# Side-chain replacements in a minibinder against a cupin domain-containing protein

The target is a cupin domain-containing protein from Bacteroidota.

Target sequence: MNVFHQLESTPEKEIFGGWFGRMIHGENMTISYFRAKAGSILPRHSHPHEQISTVLEGELELTIGEETRICRLGDVAVIPSNVEHQARALTDVRVMDVFAPVREDYR

Starting binder sequence: GKTKAELLEELSRKLLEKGKELGIDLEELAELIAPAKRRDISEEVIRMYLRDLDDPEAAENAIESFKNQMRFFMENPDFEVPDIPI

Folding the sequences together gives this model.
């Protein structure tokens, strides 16, 4: 296992149409750096992984369960395990997500 | 209210109308619309696109977003919405 990583040399992959991510995996966690262009939609979905999401650039409309907020730099959201969520990029966005347990499906 | 099929037909018409107004390649757009009718796109997503297409400042981004999503589904035919890994 490599313990040191350089984000900009980590391969970027299209995780869903218009959503591109760079992923780093530890034993129990995954961190992902996502980007999307304005207008990109992430449909309502859920997964067993707990997720913490924070906006690094732009404005992200994030819905968790039935609650919707426009998230900007410094806003942090906790998405509990198996809670439905969706997103819409109001501008170009960059978002950092932390998942636990590790997202084996990203590998 | 409108059925999901009626909403999808409305989306299809509006995509082509707005694409034409914006000078977007209609041939590619039309090719992506046909398979979209066969995908299980949620009514909620269809309504989000329709809303954005009615906004002159958002319409071009909405068309590009639609194209990106449909192209992704064409390239990943076994992908299902519950499998979204974000």
């Amino acid at each position: 296992m490599n313990v040191f990583h350089q984000l900009e040399s980590t391969p970027e992959k299209e995780i869903f149409g218009g959503w591109f991510g760079r992923m780093i995996h530890g034993e129990n966690m995954t961190i992902s750096y996502f980007r999307a262009k304005a207008g990109s939609i992430l449909p309502r979905h859920s997964h067993p992984h707990e997720q913490i999401s924070t906006v690094l650039e732009g404005e992200l409309e994030l819905t968790i369960g039935e609650e919707t907020r426009i998230c900007r730099l410094g806003d942090v959201a906790v998405i509990p395990s198996n809670v439905e969520h969706q997103a819409r990029a109001l501008t170009d966005v960059r978002v950092m997500d932390v998942f636990a347990p590790v997202r084996e499906d990203y590998r | 209210g409108k059925t999901k099929a009626e909403l999808l037909e409305e989306l299809s018409r509006k995509l082509l109308e707005k694409g034409k107004e914006l000078g977007i390649d209609l041939e590619e757009l039309a090719e992506l619309i046909a398979p979209a009718k066969r995908r299980d796109i949620s009514e909620e997503v269809i309504r989000m696109y329709l809303r954005d297409l009615d906004d002159p400042e958002a319409a071009e981004n909405a068309i590009e977003s639609f194209k990106n999503q449909m192209r992704f589904f064409m390239e990943n035919p076994d992908f299902e919405v519950p499998d979204i890994p974000i």

Every structure here, and every gain, loss or tie, is a computational estimate rather than a measurement.

## Step 1: Gln69→Met

Gln69→Met, in the binder's helix 4, likely favors complex formation. Glutamine lies against target Phe16 and hydrogen-bonds to the backbone of target Ile41. Methionine gives up that bond but keeps the ring contact, suggesting that nonpolar packing is worth more here. This variant becomes the parent sequence.

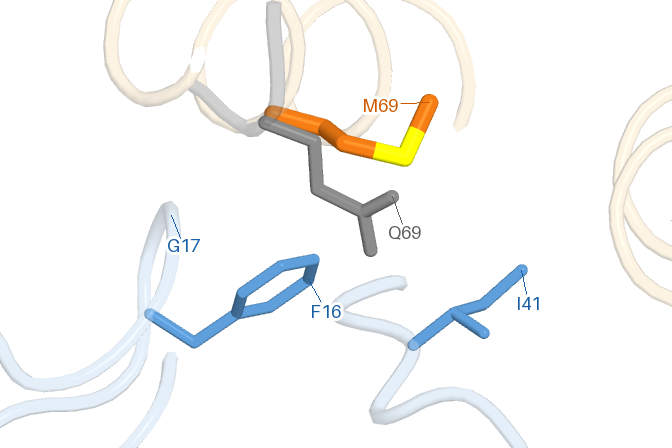
Gln69→Met beside target Phe16, Gly17 and Ile41, with the old side chain gray, the new one orange and target residues blue. In every panel, a dashed line is a polar contact in that particular model; the description keeps to bonds found in a majority of the models.

## Step 2: Ser65→Leu and Ile84→Met

The predicted effect of Ser65→Leu with Ile84→Met is sharply reduced target engagement. Binder Ser65, in helix 4, hydrogen-bonds to the backbone of target Gly39, while Ile84, in the binder's tail, touches target Phe16, Leu42, Pro43 and His45. The variant cannot be placed reliably. Leucine lacks the hydroxyl and may be too bulky, but either replacement could be responsible, and both are dropped.

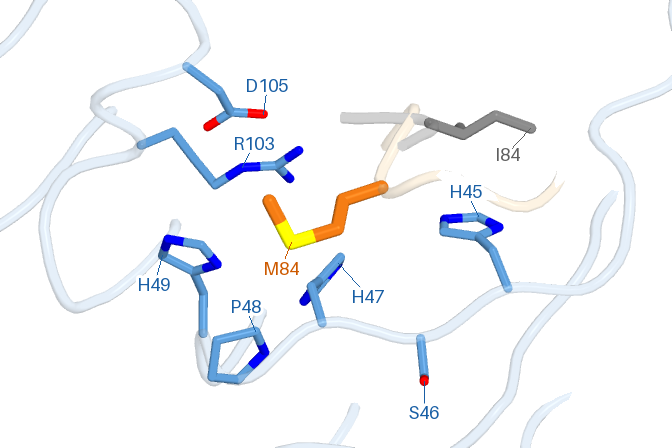
Ile84→Met with target residues including His45, Ser46, His47 and Arg103.

## Step 3: Arg51→Pro and Asn61→Lys

If Arg51→Pro and Asn61→Lys are tested together, they should come out behind the parent sequence. Lysine keeps asparagine's contact with target Ala38. Proline removes a positive charge near target Arg88 but makes no lasting contact itself. I suspect that proline's disturbance of binder helix 3 outweighs any relief of repulsion, though the pair cannot establish this. Neither is kept.

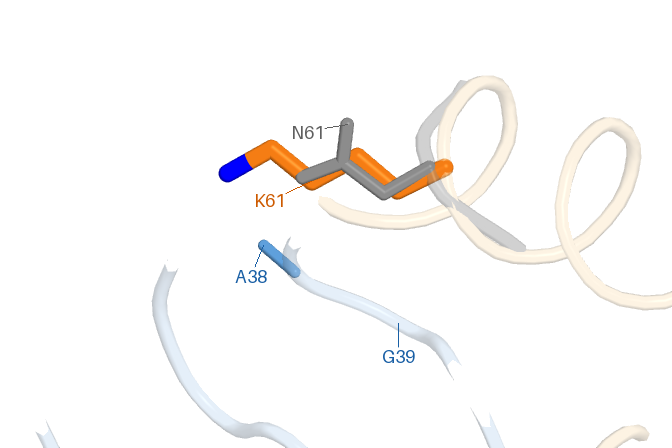
Asn61→Lys beside target Ala38 and Gly39.

## Step 4: Ser65→Gln and Asn68→Asp

Next come Ser65→Gln and Asn68→Asp, and the result is modelled as a much looser binder. In the parent sequence, Ser65 sits against target Gly39, and Asn68 grazes target Gly17 and Gly18. The variant has no dependable binding mode and is discarded. A larger residue at 65 again accompanies a large loss, hinting at limited room.

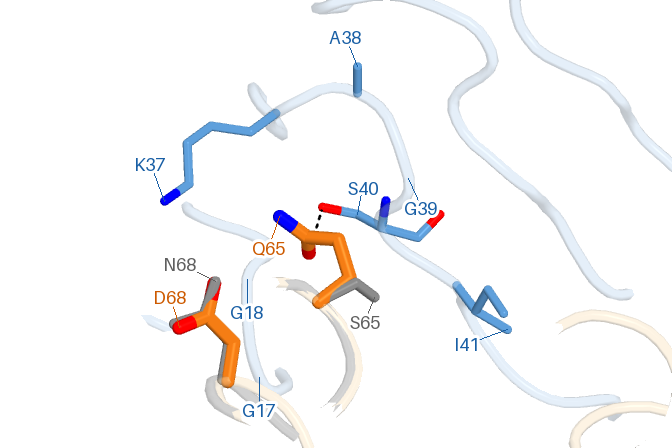
Ser65→Gln and Asn68→Asp near target Gly17, Gly18, Lys37 and Gly39.

## Step 5: Val45→Met and Phe73→Asn

As a result of Val45→Met and Phe73→Asn, predicted affinity falls. Binder Val45 touches target Ile41 and Pro43; methionine keeps Pro43 and trades Ile41 for target Phe16. Meanwhile, asparagine loses the contact that binder Phe73 makes with Phe16. Lost aromatic packing is a plausible cause, although the two effects cannot be separated. The parent sequence stays.

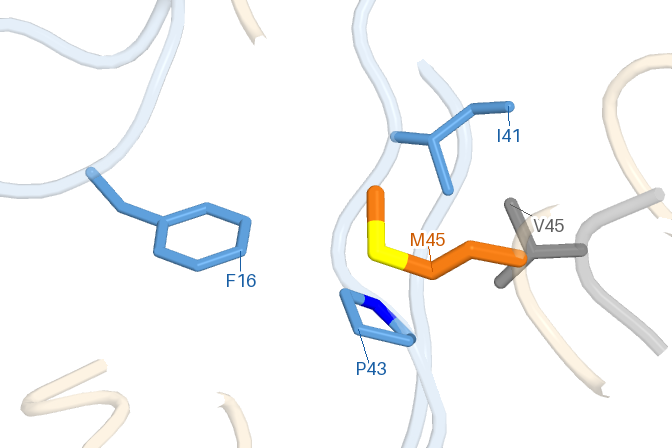
Val45→Met among target Phe16, Ile41 and Pro43.

## Step 6: Ile84→Val and Ile86→Gln

Ile84→Val with Ile86→Gln likely leaves complex formation about unchanged. The binder's terminal Ile86 nestles among target Ile15, Trp19, Phe34 and Leu42, its backbone hydrogen-bonding to target His45, His47 and His85. In the variant, neither new residue holds onto the target, and binder Pro85 loses its backbone bonds to target Arg103 and Tyr106. The contacts do not explain why this costs so little. The pair is not adopted.

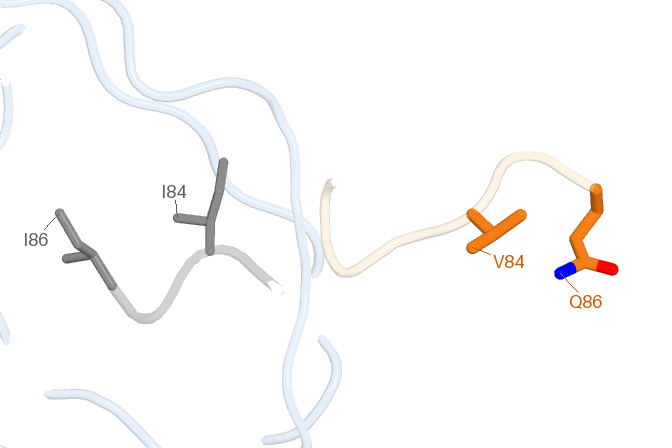
Ile84→Val and Ile86→Gln, with the old binder superposed on the new pose and no target residue near enough to draw.

## Step 7: Glu44→Lys and Phe72→Leu

With Glu44→Lys and Phe72→Leu, computed target engagement is greatly reduced. Binder Glu44, in helix 3, forms a salt bridge with target Arg44, and binder Phe72, in helix 4, covers the target stretch from Glu14 to Gly17. Charge reversal and loss of the ring could each explain why no convincing complex emerges. Both are dropped.

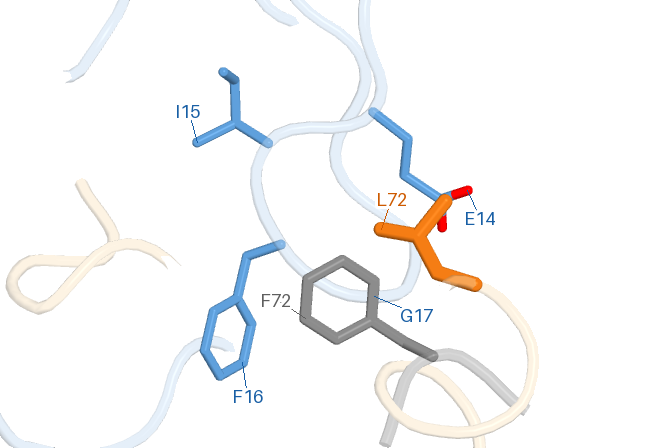
Phe72→Leu against target Glu14, Ile15, Phe16 and Gly17.

## Step 8: Ile86→Val

If Ile86→Val is tested, it should come out about level with the parent sequence. Valine still touches target Phe34 and Leu42 and keeps backbone bonds to His45 and His85, but loses target Ile15, Trp19 and His47. As in step 6, the terminal side chain seems to matter less than its contacts imply. Isoleucine stays.

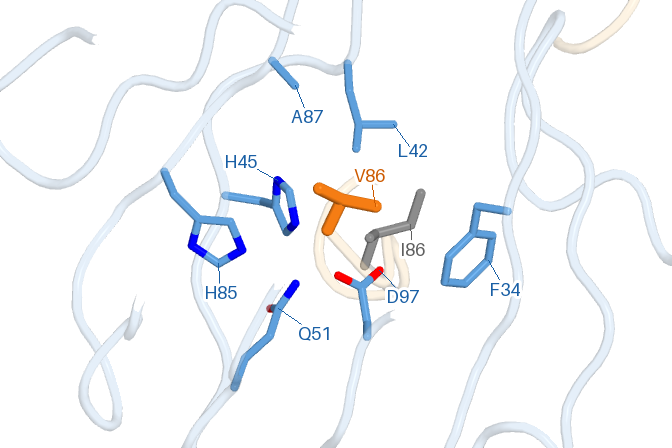
Ile86→Val among target residues including Phe34, Leu42, His45 and His85.

## Step 9: Asn68→Asp

Here Asn68→Asp is evaluated alone, and the variant is predicted to bind about as tightly as the parent sequence. Aspartate settles against target Gly18 and gains a salt bridge with target Lys37, perhaps offset by the cost of desolvating the charges. It is not kept, but its neutrality points to Ser65→Gln as the likelier problem in step 4.

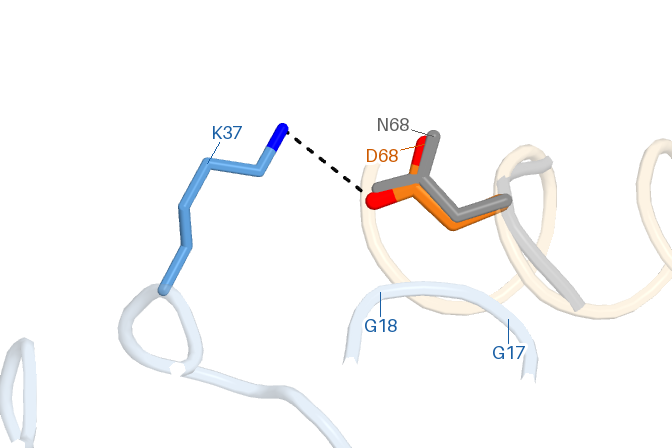
Asn68→Asp beside target Gly17, Gly18 and Lys37.

## Step 10: Val45→Ile and Val81→Pro

Val45→Ile and Val81→Pro together lower the expected affinity. Isoleucine retains target Pro43 but loses Ile41. In the binder's tail, Val81 brushes target Pro43, Arg44 and His45, whereas proline brushes only His45. Poorer helix packing or a stiffer tail could be the cause, and neither replacement is carried forward.

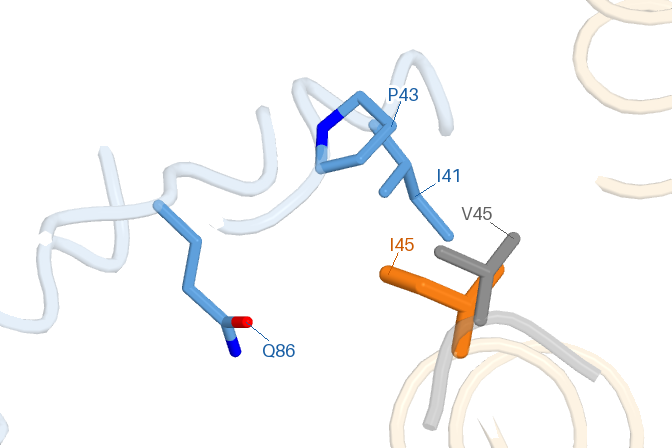
Val45→Ile near target Ile41, Pro43 and Gln86.

## Step 11: Glu44→Phe

Glu44→Phe likely disfavors complex formation strongly. The ring rests on target Gln86, but the salt bridge to target Arg44 is gone. This isolated replacement suggests that the charge pair is worth far more than the new packing, and glutamate stays.

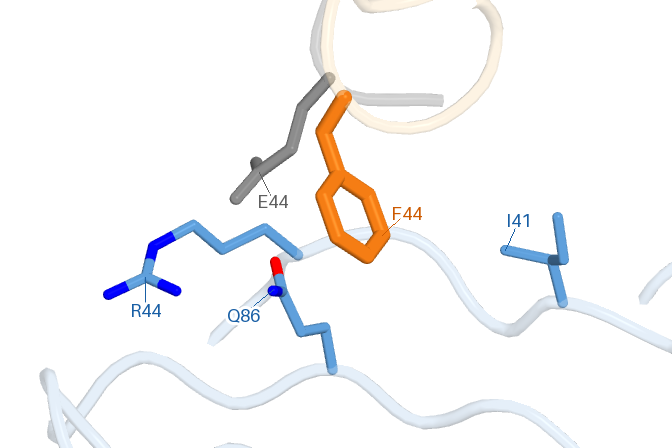
Glu44→Phe with target Ile41, Arg44 and Gln86.

## Step 12: Glu44→Arg and Met48→Leu

The modelled effect of Glu44→Arg with Met48→Leu is a steep fall in engagement. Arginine would confront target Arg44 with a like charge, and leucine alters a side chain that lies on target Ile41 and Gln86. No reliable pose is found, and the pair is discarded. The lost salt bridge may be explanation enough, leaving leucine's share unknown.

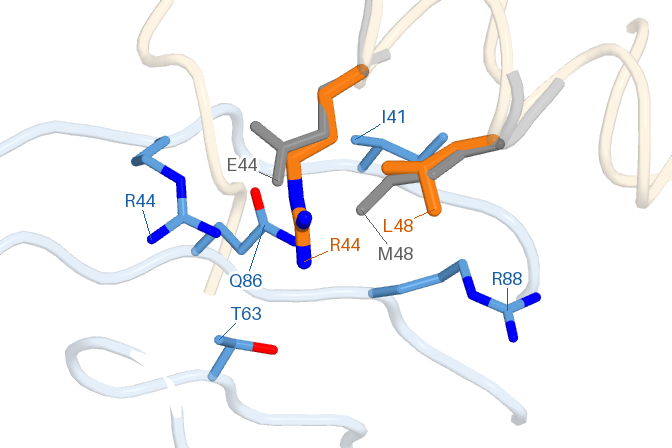
Glu44→Arg and Met48→Leu, superposed on the earlier pose, near target Ile41, Arg44, Gln86 and Arg88.

## Step 13: Phe72→Leu

Tested alone, Phe72→Leu should come out far behind the parent sequence. Without the ring over target Glu14 to Gly17, the binder again has no trustworthy placement. Leucine is also hydrophobic, so I infer that this patch needs a broad, flat partner. This replacement could by itself account for step 7, and phenylalanine stays.

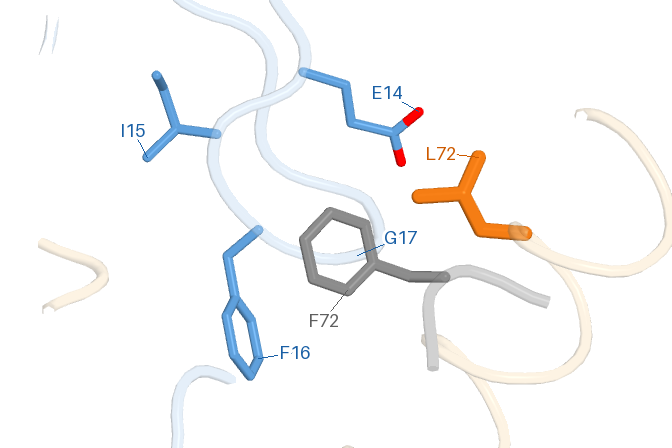
Phe72→Leu alongside target Glu14, Ile15, Phe16 and Gly17.

## Step 14: Pro35→Ile

The replacement is now Pro35→Ile, and the result is a predicted tighter binder. Neither residue, in binder helix 2, makes a persistent target contact, yet binder Met69 now also reaches target Ile41 and Pro43. The benefit is presumably indirect, with removal of a helical proline letting the fold settle. Ile35 joins the parent sequence.

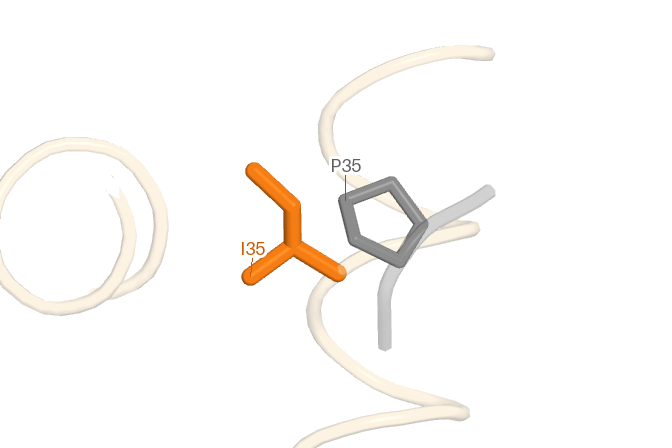
Pro35→Ile, with no target residue close enough to show.

## Step 15: Glu44→Leu and Ile84→Arg

As a result of Glu44→Leu and Ile84→Arg, much predicted affinity is lost. Leucine touches target Arg44 but forfeits the salt bridge and a hydrogen bond to target Gln86. Arginine leaves isoleucine's largely nonpolar seat and only skims target His45 and Ser46, while binder Met69 and Pro85 also shed contacts. Steps 6 and 11 make position 44 the stronger suspect. Neither is kept.

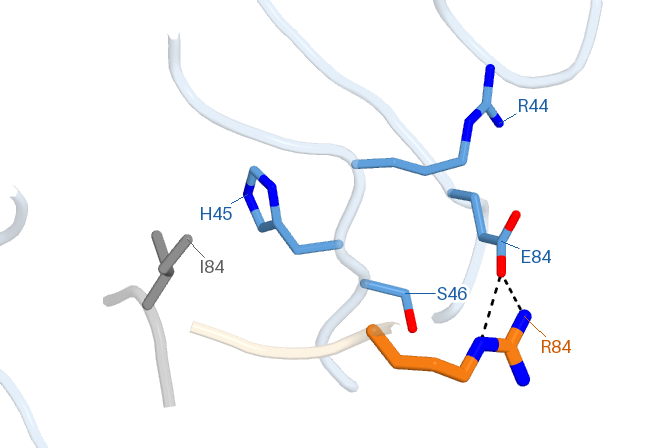
Ile84→Arg near target Arg44, His45, Ser46 and Glu84, with the old binder superposed on the new pose.

## Step 16: Met48→Ile and Pro82→Ser

Met48→Ile with Pro82→Ser likely favors complex formation. Each position keeps its target neighbors: Ile41 and Arg88 for 48, and a glancing Ser46 for 82. Elsewhere, binder Val45, Pro85 and Ile86 gain packing against target Ile41, Met23 and Phe99, respectively. Binder Arg51 loses a salt bridge to target Glu61, and the tail loses a hydrogen bond to target Tyr106 and contact with Trp19. This looks like a subtle reseating that cannot be credited to either replacement alone. Both are carried forward.

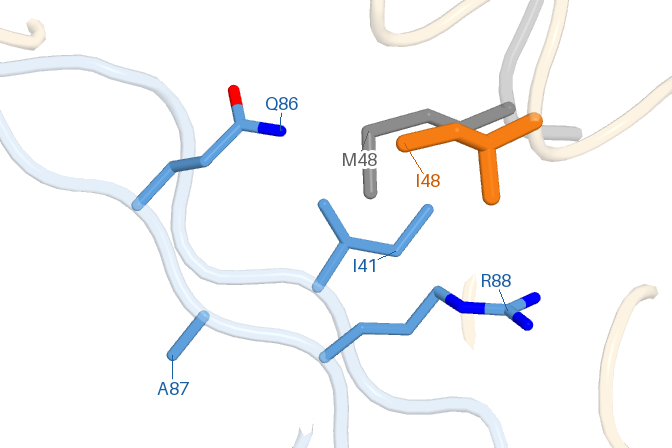
Met48→Ile beside target Ile41, Gln86, Ala87 and Arg88.

## What the target wants from a binder

The best design combines Pro35→Ile, Met48→Ile, Gln69→Met and Pro82→Ser. It is predicted to bind far better than the start, with a confidently modelled interface.

Final binder sequence: GKTKAELLEELSRKLLEKGKELGIDLEELAELIAIAKRRDISEEVIRIYLRDLDDPEAAENAIESFKNMMRFFMENPDFEVSDIPI

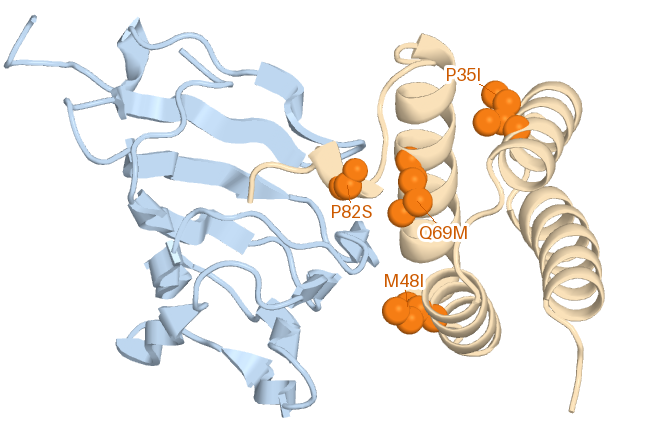
The final complex, with the target pale blue, the binder pale orange and side chains that differ from the start as orange spheres.

The predictions most clearly favor glutamate at binder position 44, facing target Arg44, and an aromatic ring at 72, over target Glu14 to Gly17. Between them, target Phe16, Ile41 and Pro43 favor nonpolar partners: methionine at 69 and, on evidence from paired replacements only, valine at 45, isoleucine at 48 and phenylalanine at 73. Position 65 probably needs a small hydrogen-bonding residue such as serine against target Gly39. Away from the interface, isoleucine is preferred to proline at 35.

The binder's tail makes extensive contacts yet tolerates some change at 84 and 86, and an added salt bridge at 68 brings no predicted gain. The predictions argue against removing or reversing the charge at 44 and losing the ring at 72, and more tentatively against enlarging 45 or 65 or putting proline into helix 3.